Side-chain replacements in a minibinder against a thioesterase

The target is a thioesterase family protein from Actinomycetota.

Target sequence: MSTDFEHAIAVSEVADGIYRWVVPDGWQQGRGAWGGLPVGALIGSIRAAQDAAGSGHGSEHSPRLVRSVNCQIYAPVLVGVQQITVNLIRRGSAMSTWSATVIDESGAPSAQITALTGVARELTDPPPISTWSTITVPKVPHWSKIPVLSLPDFAPAFSKHIEQRLIEGIAMSGGAARALGWVQFPDQHSWSPEQVYSIVDAWWPTVLAPMTQMRPLATVNFAAHLLMDPAMMPAGEPLIFESFLLGAKDGFLSETRRLWTGDGQLVLENLQSIALIR

Starting binder sequence: NLALFLVSLAQYQDADDEFFDKANEFYEELKKGIFDEEKFIELMDRAKESDPNFTDKIAESKYDYVKKELGL

Modelled complex:
Amino acid sequence: MSTDFEHAIAVSEVADGIYRWVVPDGWQQGRGAWGGLPVGALIGSIRAAQDAAGSGHGSEHSPRLVRSVNCQIYAPVLVGVQQITVNLIRRGSAMSTWSATVIDESGAPSAQITALTGVARELTDPPPISTWSTITVPKVPHWSKIPVLSLPDFAPAFSKHIEQRLIEGIAMSGGAARALGWVQFPDQHSWSPEQVYSIVDAWWPTVLAPMTQMRPLATVNFAAHLLMDPAMMPAGEPLIFESFLLGAKDGFLSETRRLWTGDGQLVLENLQSIALIR
Amino acid sequence: NLALFLVSLAQYQDADDEFFDKANEFYEELKKGIFDEEKFIELMDRAKESDPNFTDKIAESKYDYVKKELGL
Repeated sequence: MSTDFEHAIAVSEVADGIYRWVVPDGWQQGRGAWGGLPVGALIGSIRAAQDAAGSGHGSEHSPRLVRSVNCQIYAPVLVGVQQITVNLIRRGSAMSTWSATVIDESGAPSAQITALTGVARELTDPPPISTWSTITVPKVPHWSKIPVLSLPDFAPAFSKHIEQRLIEGIAMSGGAARALGWVQFPDQHSWSPEQVYSIVDAWWPTVLAPMTQMRPLATVNFAAHLLMDPAMMPAGEPLIFESFLLGAKDGFLSETRRLWTGDGQLVLENLQSIALIR
Repeated sequence: NLALFLVSLAQYQDADDEFFDKANEFYEELKKGIFDEEKFIELMDRAKESDPNFTDKIAESKYDYVKKELGL
């Protein structure tokens, strides 16, 4: 069963490597679509192009998962007809590099992604994860004990498609520059790559927690690294979201975000550059 | 939570600096329990000028929310 998000990012191939995407109304944050929406559509288009490229070749048995993305957002992605152009930059024996760009009807680009896809590789002598990592899942109450955040009707349109359970990081509270909670799409069952990469953007900028004066902000750069196969994630369960403001200078902010499964496996790391617009 | 009203104004990214200054000043008044309807209307008018998706229904929703949060 497709979720509303999967319908919203759905594309159709109109020529080799060229996809039509009708950006739906009701997913905006401000003038344009919430940033997670074009990220999902771009990844979906890359995956469709990769599948099409491999369909006539009989020897590749392992899927090339989208292992990392770098996304630049140039301008609002507006409601209506858009084109996504996908290019294979390089195909190696185990990894491929792709790019994709959202282009409006005037020919102007609004967002671009570069993605690395790759097969799983066995580590010959891996250290145990506990000896490699100082990163541990945050200790949080089970999601069933925390209500889904109720937002007023004037909240950004996209937020009606997201369920957040807030633990820490209340906007405009003057608190620490950290956020913590649970996130999912309504009717979530199995996790798709598009859902995982996109939902990390669902939370408001971490800097809003310590702020006492509102300033308009926009994510301008989005980098993410996938650390768990979405097919292996528990179905029907939200993810733990955590974030930290790493630094701010001259109206540019850097923050990191992480997604974890409820049982403590790291799913995705995300680094965002955020700009004060005024 | 009055902060939700203020944060919602960040979506009017094409509005000018005066809009955001006035929004923050209005928010400080709201925290003191002061609701100046003329200032609210001015903010909504400026938001409407900056965003083609702005509707009177959205303005009414914000108005009702602020009044409710203030106990009015």

Every structure and every effect on binding described here comes from computation, with no experiment behind it.

1. The starting binder is the first template. In mutant p.Ala3Trp/p.Ala15Leu, the original Ala3 of helix 1 touches target Met172, and loop residue Ala15 hydrogen-bonds through its backbone to target Arg278. Predicted binding is essentially unchanged, and the template stays. Trp3 spreads over target Ile170, Ala171, Met172 and Trp204 without evident benefit, while Leu15 keeps the backbone bond, which needs no particular side chain.

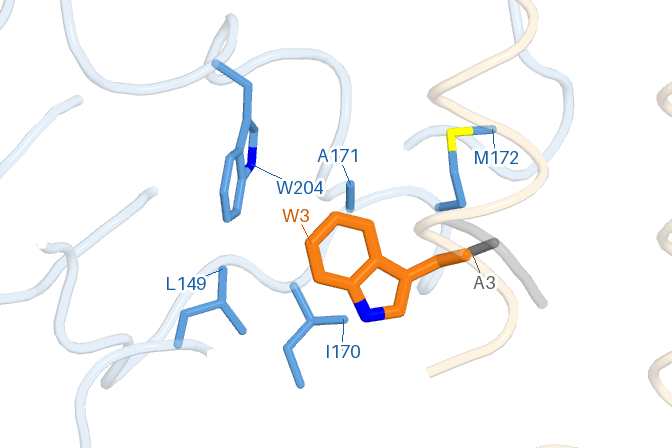
Replacement p.Ala3Trp beside target Ile170, Ala171, Met172 and Trp204, with the old side chain gray, the new one orange and target residues blue. Only one of the repeated predictions is pictured each time, with dashes for its possible hydrogen bonds; the text follows the consensus of the predictions, so the two can differ.

2. Mutant p.Ser8Thr/p.Asp16Leu alters a helix 1 serine resting on target Phe154 and a loop aspartate that grazes target Arg278. It is predicted to bind much more weakly and is discarded. Thr8 still meets the phenylalanine, and Leu16 finds no lasting partner. A branched side chain may fit poorly at position 8, but the contacts do not explain so large a loss.

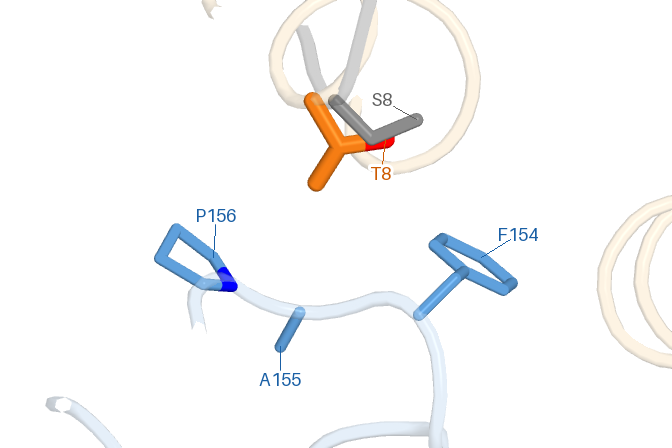
Replacement p.Ser8Thr near target Phe154, Ala155 and Pro156.

3. Before p.Ala10Met/p.Phe20Trp/p.Lys62Met, Ala10 touches target Met214, Phe20 of helix 2 lies against target Met214, Pro216 and Arg278, and Lys62 of helix 4 meets target Phe154. The combination is predicted to improve binding and becomes the template. Met10 reaches target Pro205, Leu208, Met214 and Leu217; Trp20 covers target Met214, Arg215 and Pro216; and Met62 keeps its predecessor's partner. Fuller burial of nonpolar surface is the likely reason, though the replacements cannot be credited separately.

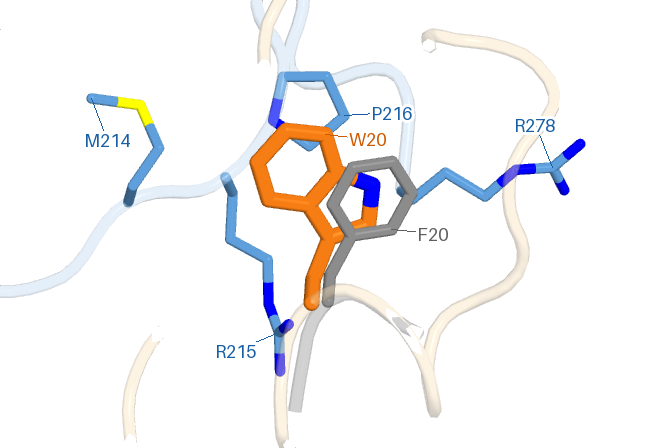
Replacement p.Phe20Trp with target Met214, Arg215, Pro216 and Arg278.

4. Mutant p.Met10Tyr/p.Trp20Tyr/p.Asn24His changes the methionine and tryptophan flanking target Met214, plus a helix 2 asparagine that touches target Gln213 and hydrogen-bonds to the Met214 backbone. Binding is predicted to be severely impaired, so the template stands. Tyr10 misses target Pro205, Leu208 and Leu217, Tyr20 leaves Met214, and His24 lacks the hydrogen bond. Both the nonpolar fit and the polar anchoring around this loop appear to suffer.

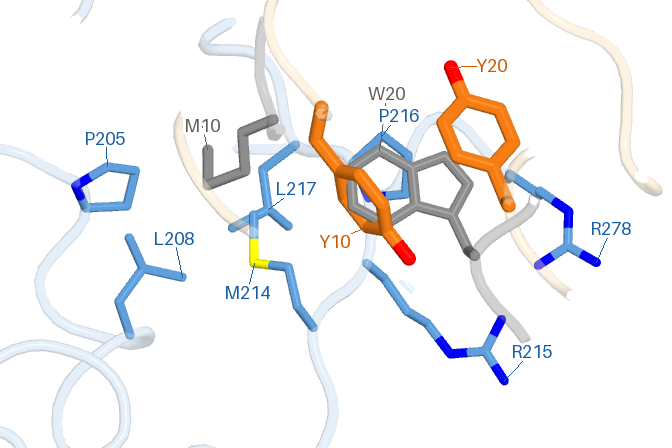
Replacements p.Met10Tyr and p.Trp20Tyr near target Leu208, Met214, Pro216 and Leu217.

5. In p.Ala3Gln/p.Tyr65Phe, the outgoing alanine touches target Met172, and the helix 4 tyrosine rests on target Pro152 and Phe154. The mutant is predicted to bind about as well as the template and is not adopted. Both new residues keep the same partners, suggesting that position 65 works through its ring and can spare the hydroxyl.

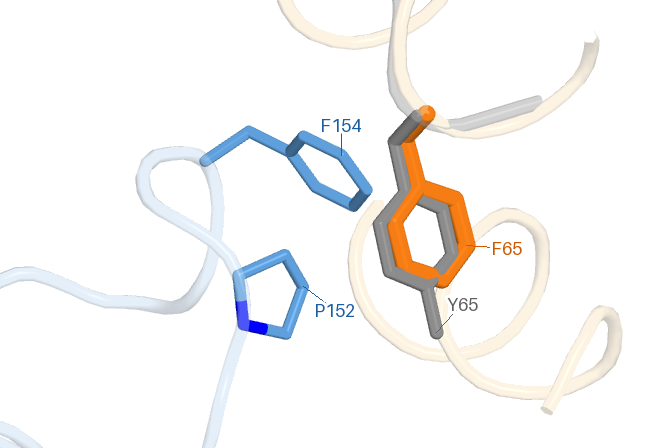
Replacement p.Tyr65Phe beside target Pro152 and Phe154.

6. Mutant p.Gln11Leu/p.Asp14Trp exchanges two polar residues. Gln11 touches target Gly30 and Pro156 and hydrogen-bonds to the backbone of target Phe154; Asp14 forms a salt bridge with target Arg31. Predicted binding hardly moves, and the template remains. Leu11 contacts target Gln29 and Pro156, Trp14 only brushes target Arg278, and binder Gln13 loses its bond to the backbone of target Leu217. These polar links may contribute little, or new packing, including binder Tyr27 against target Met172, may offset their loss.

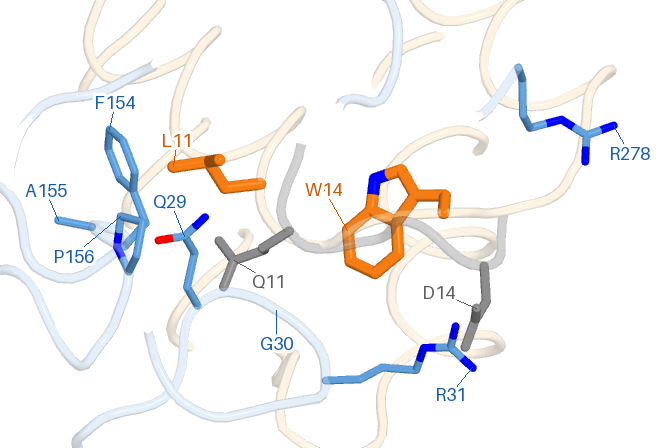
Replacements p.Gln11Leu and p.Asp14Trp near target Gln29, Arg31, Pro156 and Arg278.

7. The residues replaced in p.Gln13Met/p.Ala15Arg/p.Asn24Asp hydrogen-bond to target Leu217, Arg278 and Met214, respectively. The mutant is predicted to bind far more weakly and is set aside. All those bonds disappear: Met13 has no stable contact, Arg15 leans on target Ile277, and Asp24 bonds to target Gln213 instead. Aspartate lacks asparagine's amide hydrogen-bond donor, which may matter here, although the other changes could share the blame.

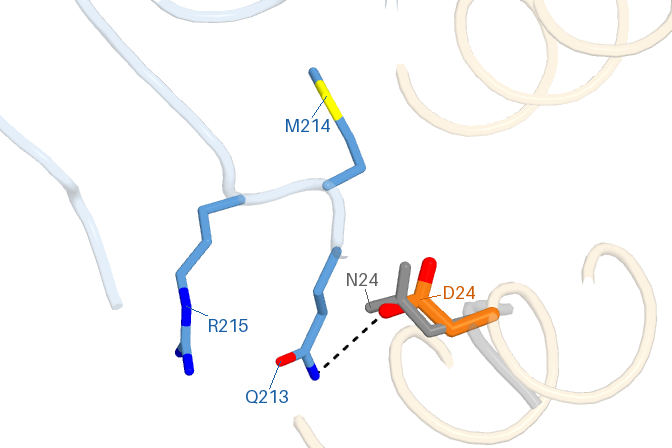
Replacement p.Asn24Asp beside target Gln213, Met214 and Arg215.

8. Mutant p.Gln13Ile/p.Asn24Ile/p.Ser50Arg removes the amides bonded to the backbone at target Leu217 and Met214, along with a helix 3 serine that has no regular partner. Together the replacements are predicted to impair binding greatly, and none is kept. Ile13 and Arg50 make no persistent contact, while Ile24 only skims target Met214 and Arg278. Isoleucine's side chain cannot hydrogen-bond, so it probably serves poorly opposite exposed backbone.

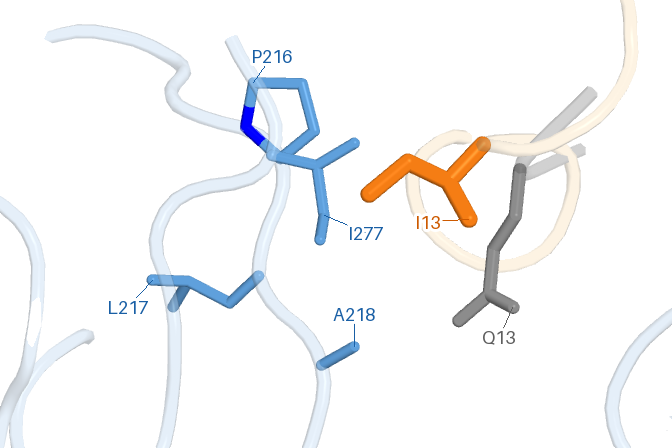
Replacement p.Gln13Ile near target Pro216, Leu217, Ala218 and Ile277.

9. In p.Leu6Pro/p.Gln11Glu/p.Met62Phe, the template's Leu6 touches target Met214, Gln11 lies among target Gly30, Phe154 and Pro156, and Met62 meets Phe154. No appreciable change in binding is predicted, and the template is retained. Pro6 contacts target Met172 and Met214, Glu11 hydrogen-bonds to target Gln29 and the Gly30 backbone, and Phe62 stays on Phe154. Each site seems to accept an alternative, even a proline, which usually strains a helix.

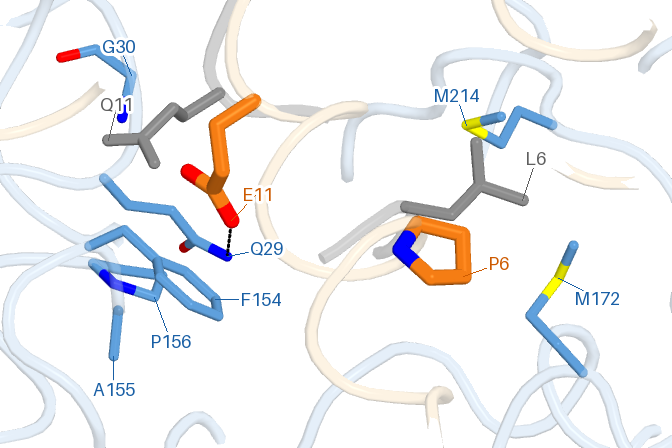
Replacements p.Gln11Glu and p.Leu6Pro with target Gln29, Gly30, Pro156, Met172 and Met214.

10. Mutant p.Gln13Arg/p.Ser50Asn replaces the glutamine bonded to the target Leu217 backbone and the unengaged serine of helix 3. It is predicted to bind more tightly and becomes the template. Arg13 lies along target Pro216 and Ala218 and hydrogen-bonds to the backbone of target Gln29, while Asn50 stays out of steady contact. Binder Tyr27 gains target Met172 and Met214, and binder Lys31 bonds to the target Thr212 backbone. Arginine's long stem and polar tip plausibly explain the gain, though it is not tested alone.

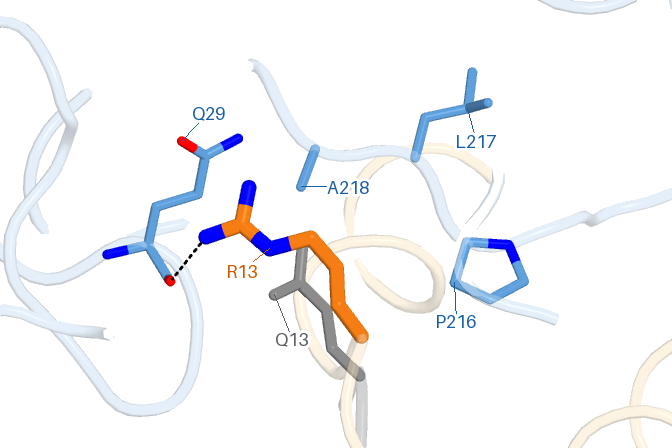
Replacement p.Gln13Arg among target Gln29, Pro216, Leu217 and Ala218.

11. Before p.Asp16Ser/p.Tyr65Met, the aspartate is in marginal contact with target Arg278 and the tyrosine spans target Pro152 and Phe154. The pair is predicted to impair binding sharply and is dropped. Ser16 has no regular partner, Met65 retains only Phe154, and binder Lys31 loses its bond to target Thr212. Since phenylalanine is tolerated at position 65, loss of the ring is a reasonable suspect, but an effect of Ser16 cannot be excluded.

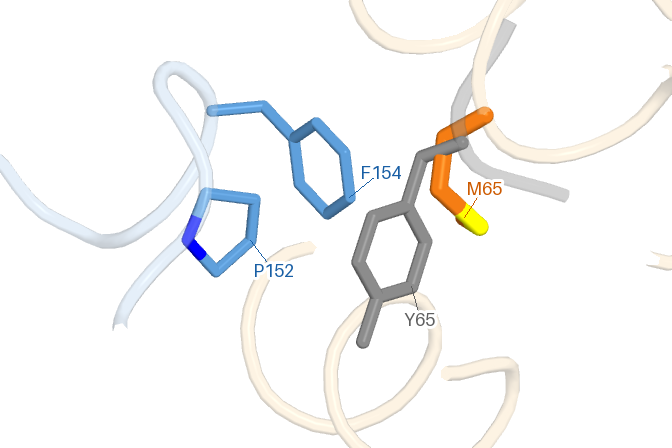
Replacement p.Tyr65Met beside target Pro152 and Phe154.

12. Mutant p.Ala3Trp/p.Asp16Pro/p.Asp51Tyr alters peripheral residues: Ala3 now just brushes target Ile170 and Ala171, Asp16 grazes target Arg278, and loop residue Asp51 has no stable partner. Predicted binding stays level, leaving the template in place. Trp3 reaches target Leu149, Leu166, Ile170, Ala171 and Trp204, and Tyr51 meets target Arg31. Binder Leu4 and Val7, however, lose Leu149 and Trp204, respectively, so the tryptophan may merely take over their surface. Pro16 makes no steady contact, suggesting that aspartate is not indispensable there.

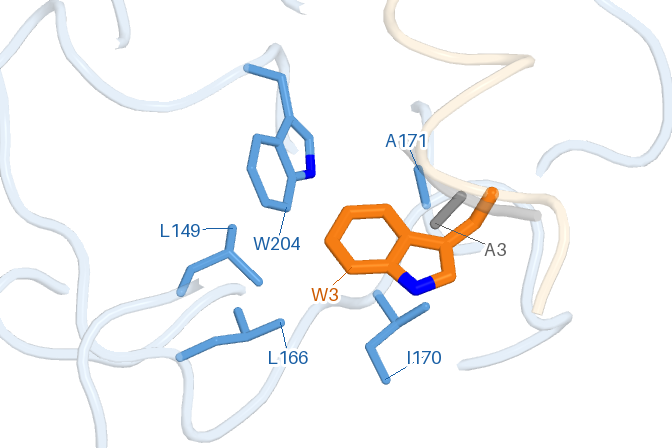
Replacement p.Ala3Trp with target Leu149, Leu166, Ile170, Ala171 and Trp204.

13. In p.Leu4Ala/p.Phe5Gly, the original leucine lies against target Leu149 and Pro152, and the phenylalanine lightly touches target Phe154. This mutant is predicted to bind more weakly and is not carried forward. Ala4 loses the leucine's contacts, Gly5 remains marginal, and binder Leu6 leaves target Met172 and Met214. Lost nonpolar contact and glycine's tendency to loosen a helix may both contribute.

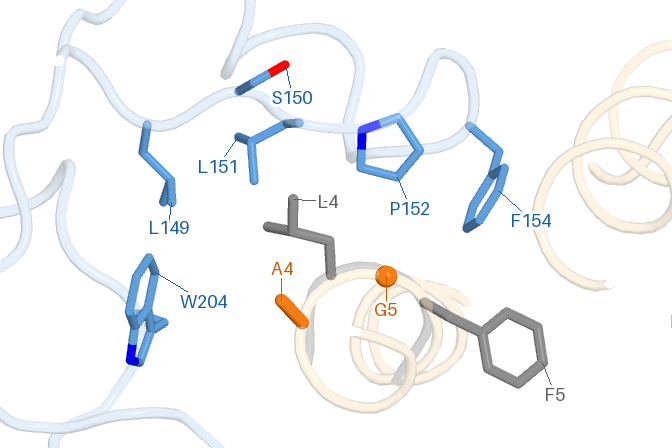
Replacements p.Leu4Ala and p.Phe5Gly near target Leu149, Pro152 and Phe154.

14. Mutant p.Leu6Ala/p.Ala15Gln changes a leucine touching target Met172 and Met214 and the alanine whose backbone bonds to target Arg278. The predicted effect on binding is negligible, and the template stays. Ala6 still reaches both methionines and Gln15 preserves the bond, so position 6 apparently needs little bulk.

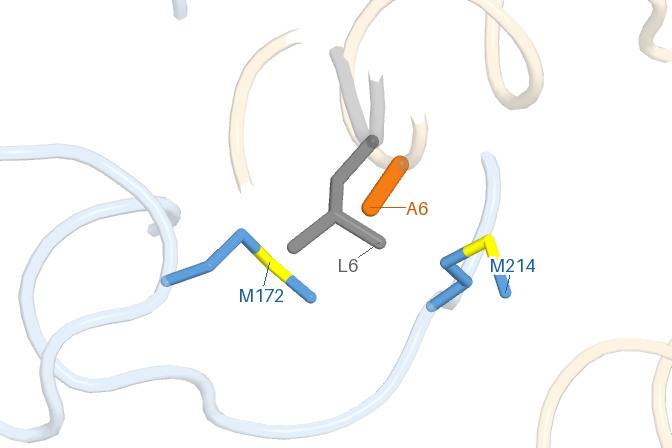
Replacement p.Leu6Ala beside target Met172 and Met214.

15. Before p.Met10Ile/p.Glu28Gln, the methionine contacts target Leu208, Met214 and Arg215, and the helix 2 glutamate skirts target Thr212 and Gln213. The mutant is predicted to bind much more weakly and is rejected. Ile10 keeps only Leu208, and Gln28 bonds to the Thr212 backbone as binder Lys31 lets go of it. Position 10 may need methionine's flexible reach, which neither branched isoleucine nor rigid tyrosine reproduces.

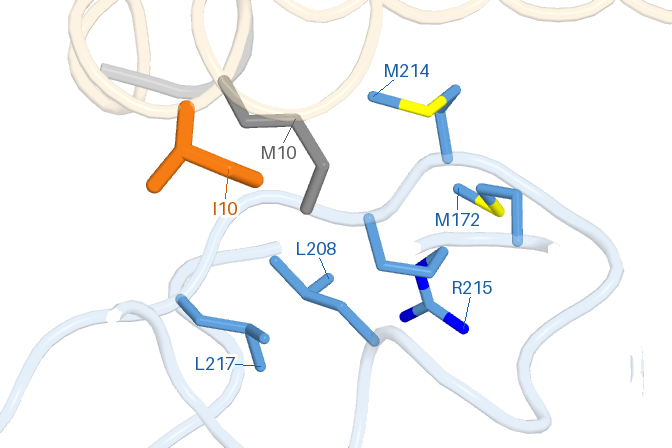
Replacement p.Met10Ile near target Leu208, Met214, Arg215 and Leu217.

16. Mutant p.Ala23Val/p.Asp51Lys replaces a helix 2 alanine touching target Met214 and a loop aspartate with no lasting contact. A large loss of binding is predicted, so the template holds. Val23 still meets Met214, but binder Leu9 loses that residue and binder Met10 loses target Leu208; Lys51 only brushes target Gly30. Valine may crowd a snug site, or the charge reversal may be unfavorable near target Arg31.

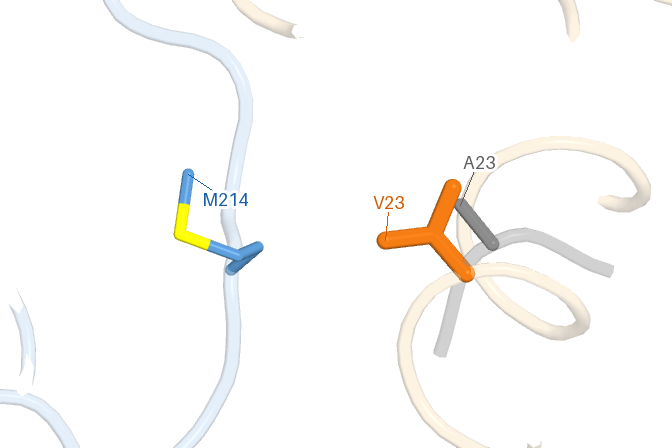
Replacement p.Ala23Val beside target Met214.

17. In p.Ser8Leu/p.Asp17Trp/p.Asn24Phe, the outgoing serine rests on target Phe154, the aspartate forms a salt bridge with target Arg278, and the asparagine bonds to the target Met214 backbone. The replacements are predicted to impair binding severely and are not kept. The complex cannot be modelled reliably, so new contacts are unknown. Added bulk and lost polar groups are both plausible causes.

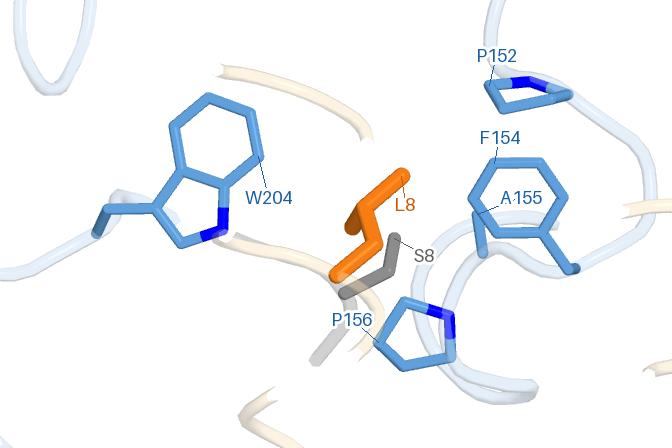
Replacement p.Ser8Leu near target Pro152, Phe154, Pro156 and Trp204, in an uncertain placement.

The best design is mutant 10, which carries p.Ala10Met/p.Gln13Arg/p.Phe20Trp/p.Ser50Asn/p.Lys62Met relative to the start. It is predicted to bind far more tightly than the starting binder, with a confidently modelled interface.

Final binder sequence: NLALFLVSLMQYRDADDEFWDKANEFYEELKKGIFDEEKFIELMDRAKENDPNFTDKIAESMYDYVKKELGL

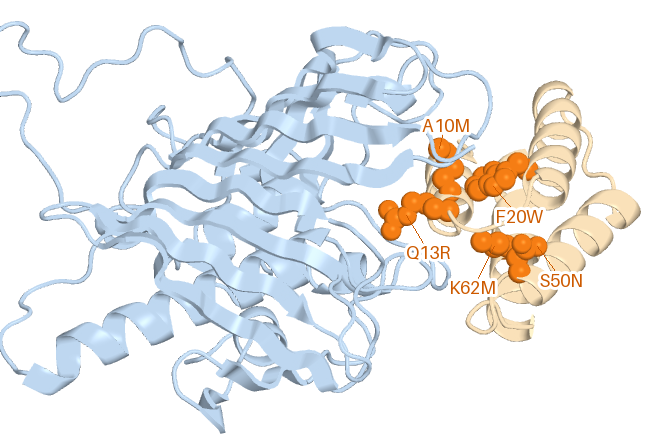
The final complex, with the target pale blue, the binder pale orange and the side chains that differ from the start as orange spheres.

The predictions favor a close nonpolar fit around target Leu208, Met214 and Pro216, supplied by a flexible Met10, a broad Trp20, a small Ala23 and the ring of Tyr27 on the binder. At the patch around target Pro152 and Phe154, they favor binder Leu4, a small Ser8, an aromatic residue at 65, and methionine or phenylalanine at 62. The preferred polar anchors are binder Arg13, reaching the target Gln29 backbone, and binder Asn24, bonded to the target Met214 backbone; every mutant lacking Asn24 is predicted to bind much more weakly.

Binder positions 3, 6, 11 and 14 appear tolerant, and extra bulk at 3 brings no predicted gain. The results argue against enlarging positions 8 or 23, stripping the side chains from 4 and 5, placing isoleucine or tyrosine at 10, using nonpolar residues at 13 or 24, and removing the ring at 65. Because every mutant combines replacements, each of these preferences remains an inference.